Mutating an antibody Fv against an acyl carrier protein

The target was the acyl carrier protein of Nonomuraea longispora, with the sequence: MNQTAERMSDIREIVAEVLELSPEEISESGDFIEEYGADSMSAIEILAGLDRHFDIEIPQEHLAQMRNLREVYAVVAREASWEV

The starting heavy and light chains, each numbered sequentially, were: VH: EVQLQESGPSLVKPSQTLSLTCSVTGDSRSSFSVSWIRKFPGNKLEYMGYILYSGSAYYHPSLKSRISITRDTSKNQYYLQLNSVTTEDTATYYCARNFLKYWGQGTSVTVSS VL: DIVLTQSPATLSVTPGDSVSLSCRASQSVRNNLHWYQQKSHESPRLLIKYASTLMSGIPSRFSGSGSGTDFTLSINSVETEDFGMYFCQQSKGLHVTFGGGTKLEIK

All structures and binding effects described here were predicted by computation, and none was measured.

The first round combined heavy L52P and heavy F99Y. The leucine had rested against target D10 and H53, the phenylalanine against target E17 and V18. With these mutations, the predicted association deteriorated. The variant could not be placed reliably on the target. Proline may have distorted its loop, but the two effects could not be separated.

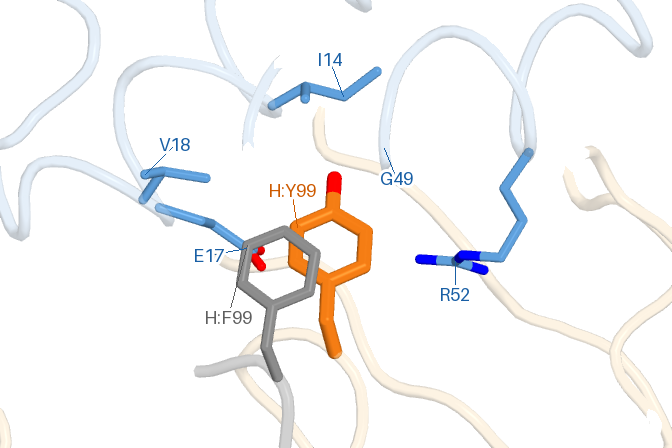
Heavy F99Y near target E17 and V18, with the old side chain gray, the new one orange and target residues blue. The close-ups each come from a single predicted structure, whose polar contacts are dashed; the description keeps to bonds found in a majority of the models.

Round two made heavy N98G, at a residue whose backbone hydrogen-bonded to target E17. Relative to the parent sequence, this gave a better predicted binder, which became the new parent. Glycine kept the bond, which needs no side chain, while light R30 lost a salt bridge to target E57. The contacts did not explain the gain.

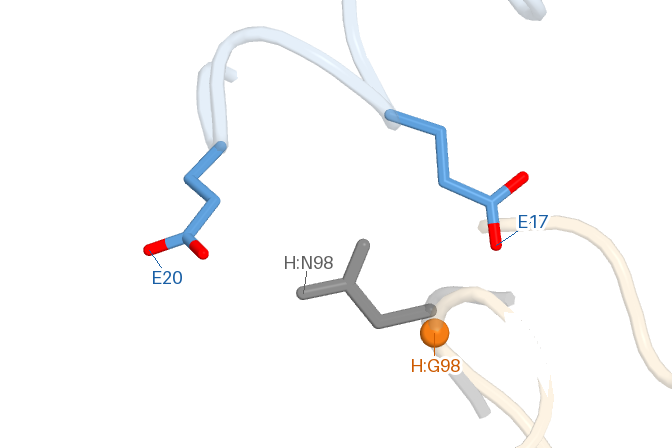
Heavy N98G with target E17 and E20.

Round three paired heavy S33R with heavy S56G. The serines had hydrogen-bonded to target E17 and D10, respectively. The pair was likely a large setback, and no dependable binding mode emerged. Glycine has no hydroxyl to offer, and arginine, although complementary to glutamate in charge, may have been too long for a site that fitted serine.

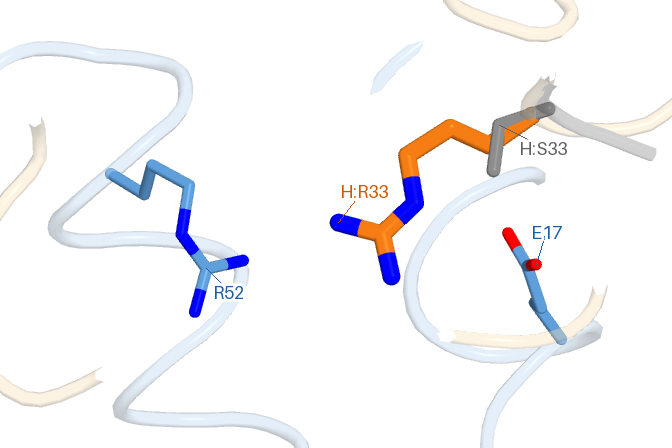
Heavy S33R, overlaid on the parent pose, with target E17 and R52.

Round four introduced heavy L52E and light L94F. The heavy leucine had touched target D10, E13 and H53, and the light leucine target D55. These mutations were predicted to hinder binding severely, leaving the geometry of the complex uncertain. A carboxylate beside two target acids could be repelled, though the phenylalanine may also have contributed.

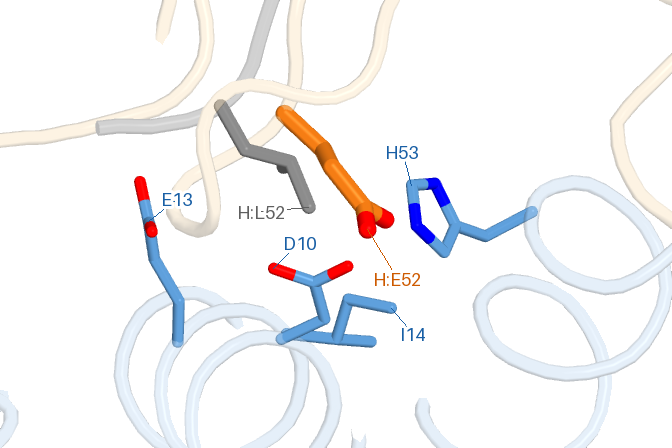
Heavy L52E, overlaid on the parent pose, with target D10, E13 and H53.

Round five tested heavy Y50F alone. The tyrosine had lain against target R52 and H53 and hydrogen-bonded to the histidine. With this mutation, the modelled association deteriorated sharply, and no trustworthy pose was found. Since only the hydroxyl was removed, its hydrogen bond was probably an important anchor.

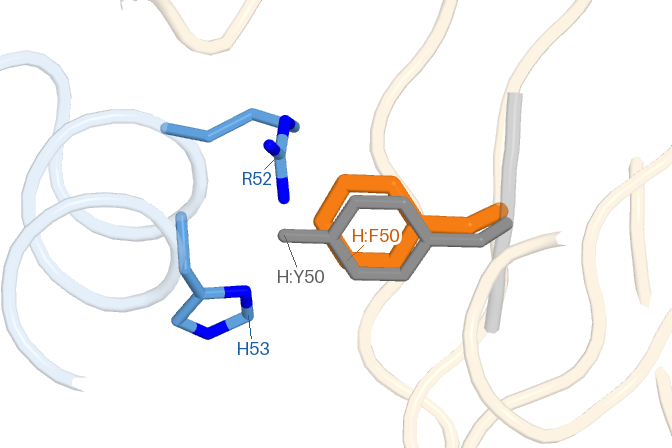
Heavy Y50F, overlaid on the parent pose, with target R52 and H53.

Round six combined heavy S33R and heavy F99Y, replacing the serine bonded to target E17 and the ring touching target E17 and V18. The result was predicted to be a much poorer binder than the parent sequence, with no well-defined placement. Both mutations enlarged side chains near the same glutamate, so crowding was a plausible cause.

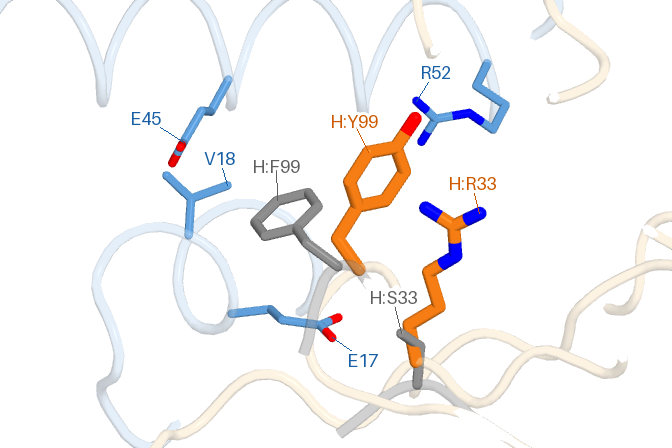
Heavy S33R and F99Y, overlaid on the parent pose, with target E17, V18, E45 and R52.

Round seven made light S91Y, where the serine backbone had hydrogen-bonded to target R52. The mutation was likely a wash, and the parent sequence was retained. The tyrosine leaned on R52 in place of that bond, light R30 bonded to the backbone of target I58, and light T53 reached target M41. Gains and losses apparently balanced.

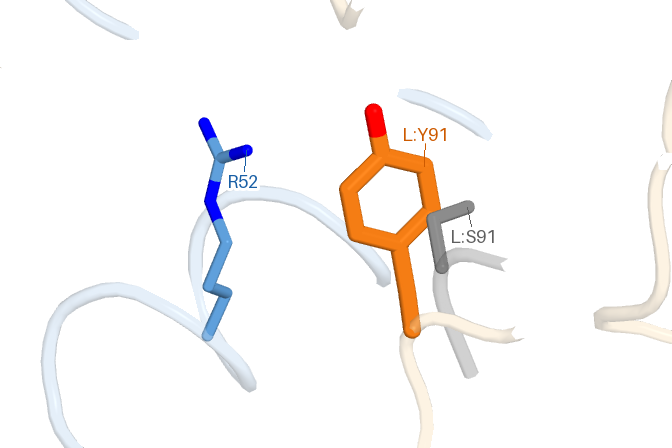
Light S91Y with target R52.

Round eight brought together light L94K and light V96F. The leucine had contacted target D55, while the valine only grazed target R52. The pair was predicted to help binding greatly and was carried forward. The lysine formed a salt bridge with D55, lay along target D51 and R52, and hydrogen-bonded to the backbone of target I56, while its own backbone bonded to R52. The phenylalanine settled against R52, and heavy F99 gained contact with target E45. A cation among acids and an aromatic ring beside arginine both made chemical sense, though neither was tested alone.

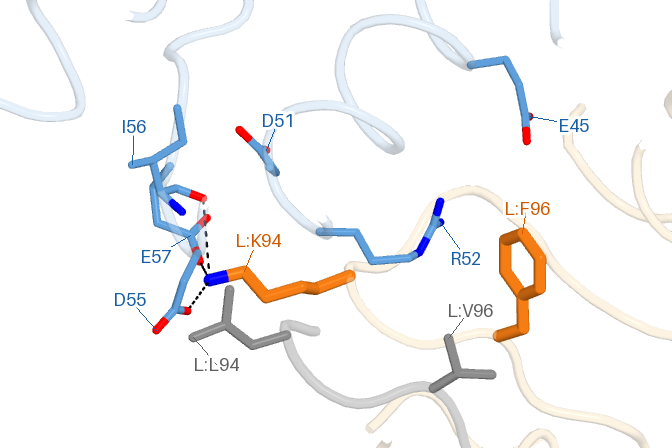
Light L94K and V96F with target D51, R52, D55 and I56.

Round nine tried heavy F99Y with light F96W. The heavy residue had touched target V18 and E45 and bonded through its backbone to target E17; the light one had rested on target R52. With these mutations, the computed association weakened. Both new rings kept those contacts, but light K94 lost its backbone bond to R52. The added bulk may have nudged the light-chain loop out of position.

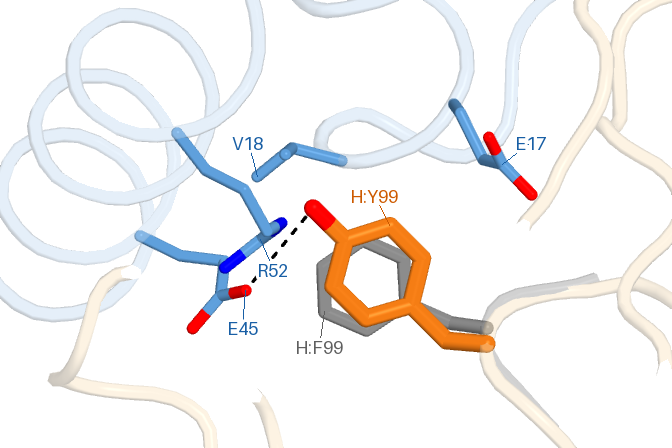
Heavy F99Y with target E17, V18, E45 and R52.

Round ten made light F96D, replacing the ring that lay against target R52. This produced a poorer predicted binder than the parent sequence. Aspartate formed a salt bridge with R52, but the binder shifted. Light K49 and K92 gained salt bridges, while light R30, N31 and N32 lost contacts with target Q60, M41 and E45, respectively. Charge pairing apparently could not replace the fit of the ring.

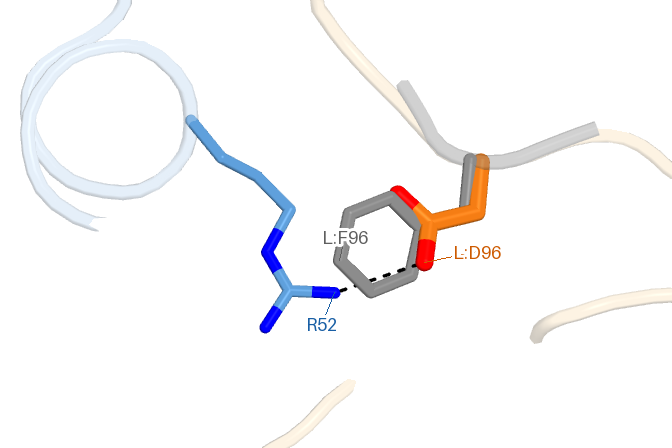
Light F96D with target R52, the parent overlaid on the new pose.

Round eleven combined heavy L52E and heavy Y53L. The leucine had sat against target D10, E13 and H53, and the tyrosine backbone had bonded to E13. The combination was likely a major setback. The glutamate hydrogen-bonded to H53 and the new leucine touched E13, but the pose moved. Although light R30 gained salt bridges, heavy Y50 lost its bond to H53, and heavy S54 and S56 lost theirs to D10. As in round four, charge repulsion was a possible cause.

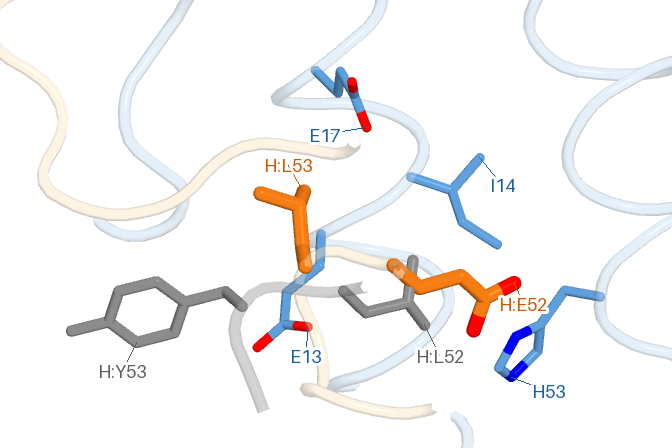
Heavy L52E and Y53L with target E13, I14 and H53, the parent overlaid on the new pose.

Round twelve introduced light N32Q and light S91F, at residues that had both hydrogen-bonded to target E45. These mutations were expected to hinder binding. Glutamine now touched target I44, and phenylalanine lay against E45 without bonding to it. Light Y50 picked up a hydrogen bond to E45, but this apparently did not make up for the short polar side chains.

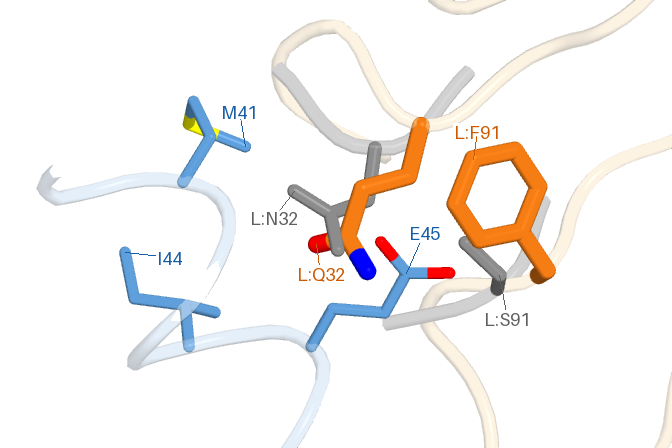
Light N32Q and S91F with target M41, I44 and E45.

Round thirteen made light G93W, where the glycine backbone had bonded to target R52. With this mutation, the predicted association deteriorated. Tryptophan only brushed R52, and the binder moved, gaining contacts through heavy R29 and light R30 but separating heavy Y50 from target R52 and H53, and heavy L52 from target D10. The loop probably needed the small size or flexibility of glycine.

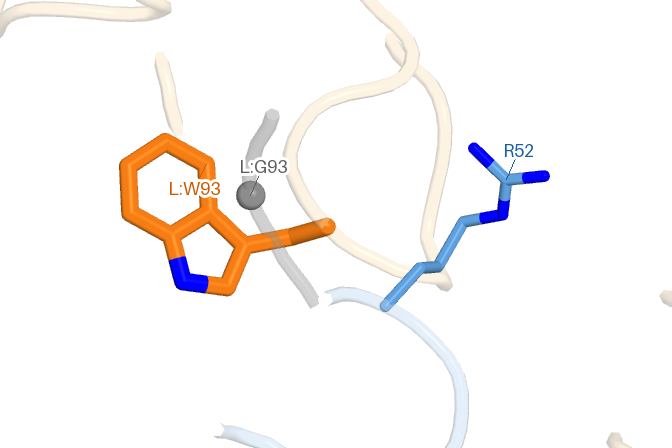
Light G93W with target R52, the parent overlaid on the new pose.

Round fourteen paired heavy R29I with heavy Y53R. The arginine had no persistent target contact, and the tyrosine bonded through its backbone to target E13. The variant was a better predicted binder and became the parent sequence. Heavy R53 kept the backbone bond, extended along target E13 and P23, and formed a salt bridge with target E24, while the isoleucine scarcely reached target S22. Heavy S30, S31 and S54 also gained contacts. The new charge pair offered a plausible explanation, although neither mutation was isolated.

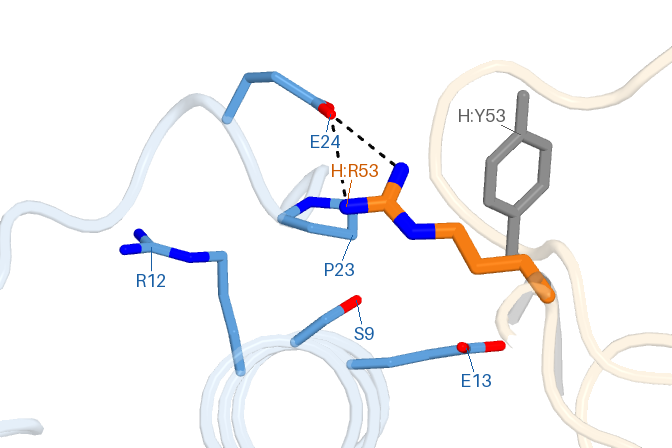
Heavy Y53R with target E13, P23 and E24.

Round fifteen combined light G93Y and light K94F. Both backbones had bonded to target R52, and the lysine had also engaged target D51 and I56 and formed salt bridges with target D55 and E57. The pair was likely a large setback, yielding no reliable complex. Phenylalanine could not reproduce the charge pairing, and tyrosine may have strained the loop as tryptophan seemed to.

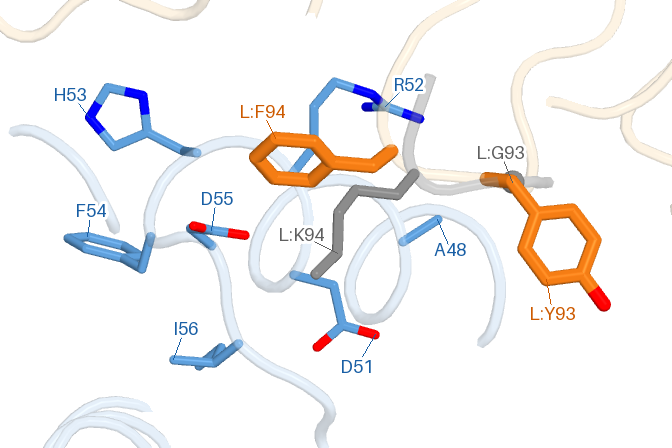
Light G93Y and K94F, overlaid on the parent pose, with target D51, R52, D55 and I56.

Round sixteen made heavy Y50L and heavy S56G. Both original residues had hydrogen-bonded to target H53, and the serine also to target D10. The mutations were predicted to hinder binding severely, and the pose was left unresolved. Each removed a hydroxyl, consistent with the apparent need for one at heavy position 50 in round five.

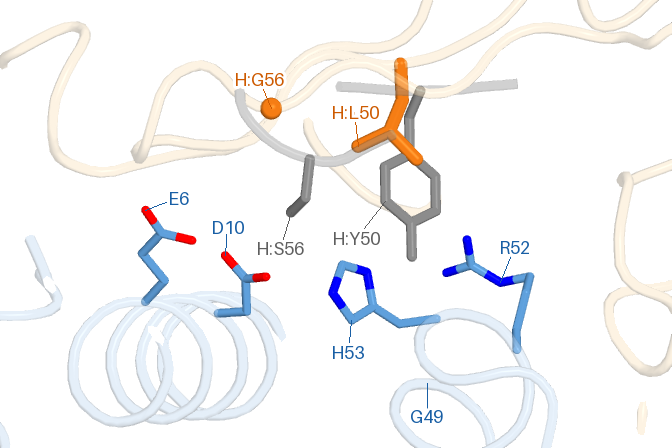
Heavy Y50L and S56G with target D10, R52 and H53.

The best design was therefore that of round fourteen, carrying heavy R29I, Y53R and N98G with light L94K and V96F. It had a confidently modelled interface and was predicted to bind far better than the start. Its sequences were: VH: EVQLQESGPSLVKPSQTLSLTCSVTGDSISSFSVSWIRKFPGNKLEYMGYILRSGSAYYHPSLKSRISITRDTSKNQYYLQLNSVTTEDTATYYCARGFLKYWGQGTSVTVSS VL: DIVLTQSPATLSVTPGDSVSLSCRASQSVRNNLHWYQQKSHESPRLLIKYASTLMSGIPSRFSGSGSGTDFTLSINSVETEDFGMYFCQQSKGKHFTFGGGTKLEIK

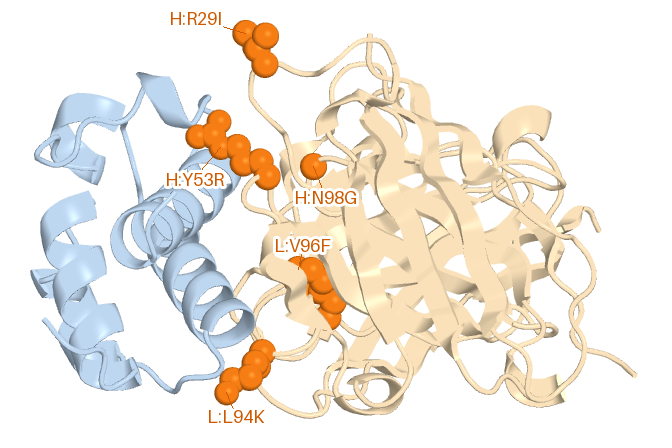
The final complex, with the target pale blue, the binder pale orange and the mutated side chains as orange spheres.

The predictions favored a binder that embraced target R52 and H53 and met the surrounding acids with cations or small hydrogen-bond donors. Around R52, they favored phenylalanine at light 96 and backbone bonds from light S91, G93 and K94. At H53, they favored the hydroxyl of heavy Y50, with leucine alongside at heavy 52. Long cations suited light 94, facing target D55 and E57, and heavy 53, facing target E24. Short polar residues served target D10 (heavy S54 and S56), E17 (heavy S31) and E45 (light N32 and S91), and glycine was preferred to asparagine at heavy 98.

The changes to avoid on their own were loss of the heavy Y50 hydroxyl, tryptophan at light 93 and aspartate at light 96. Glutamate at heavy 52, arginine at heavy 33, glycine at heavy 56, tyrosine at heavy 99 and phenylalanine at light 94 were repeatedly disfavored, though always in combination with another mutation. A new salt bridge was not enough when the binder shifted and gave up established contacts.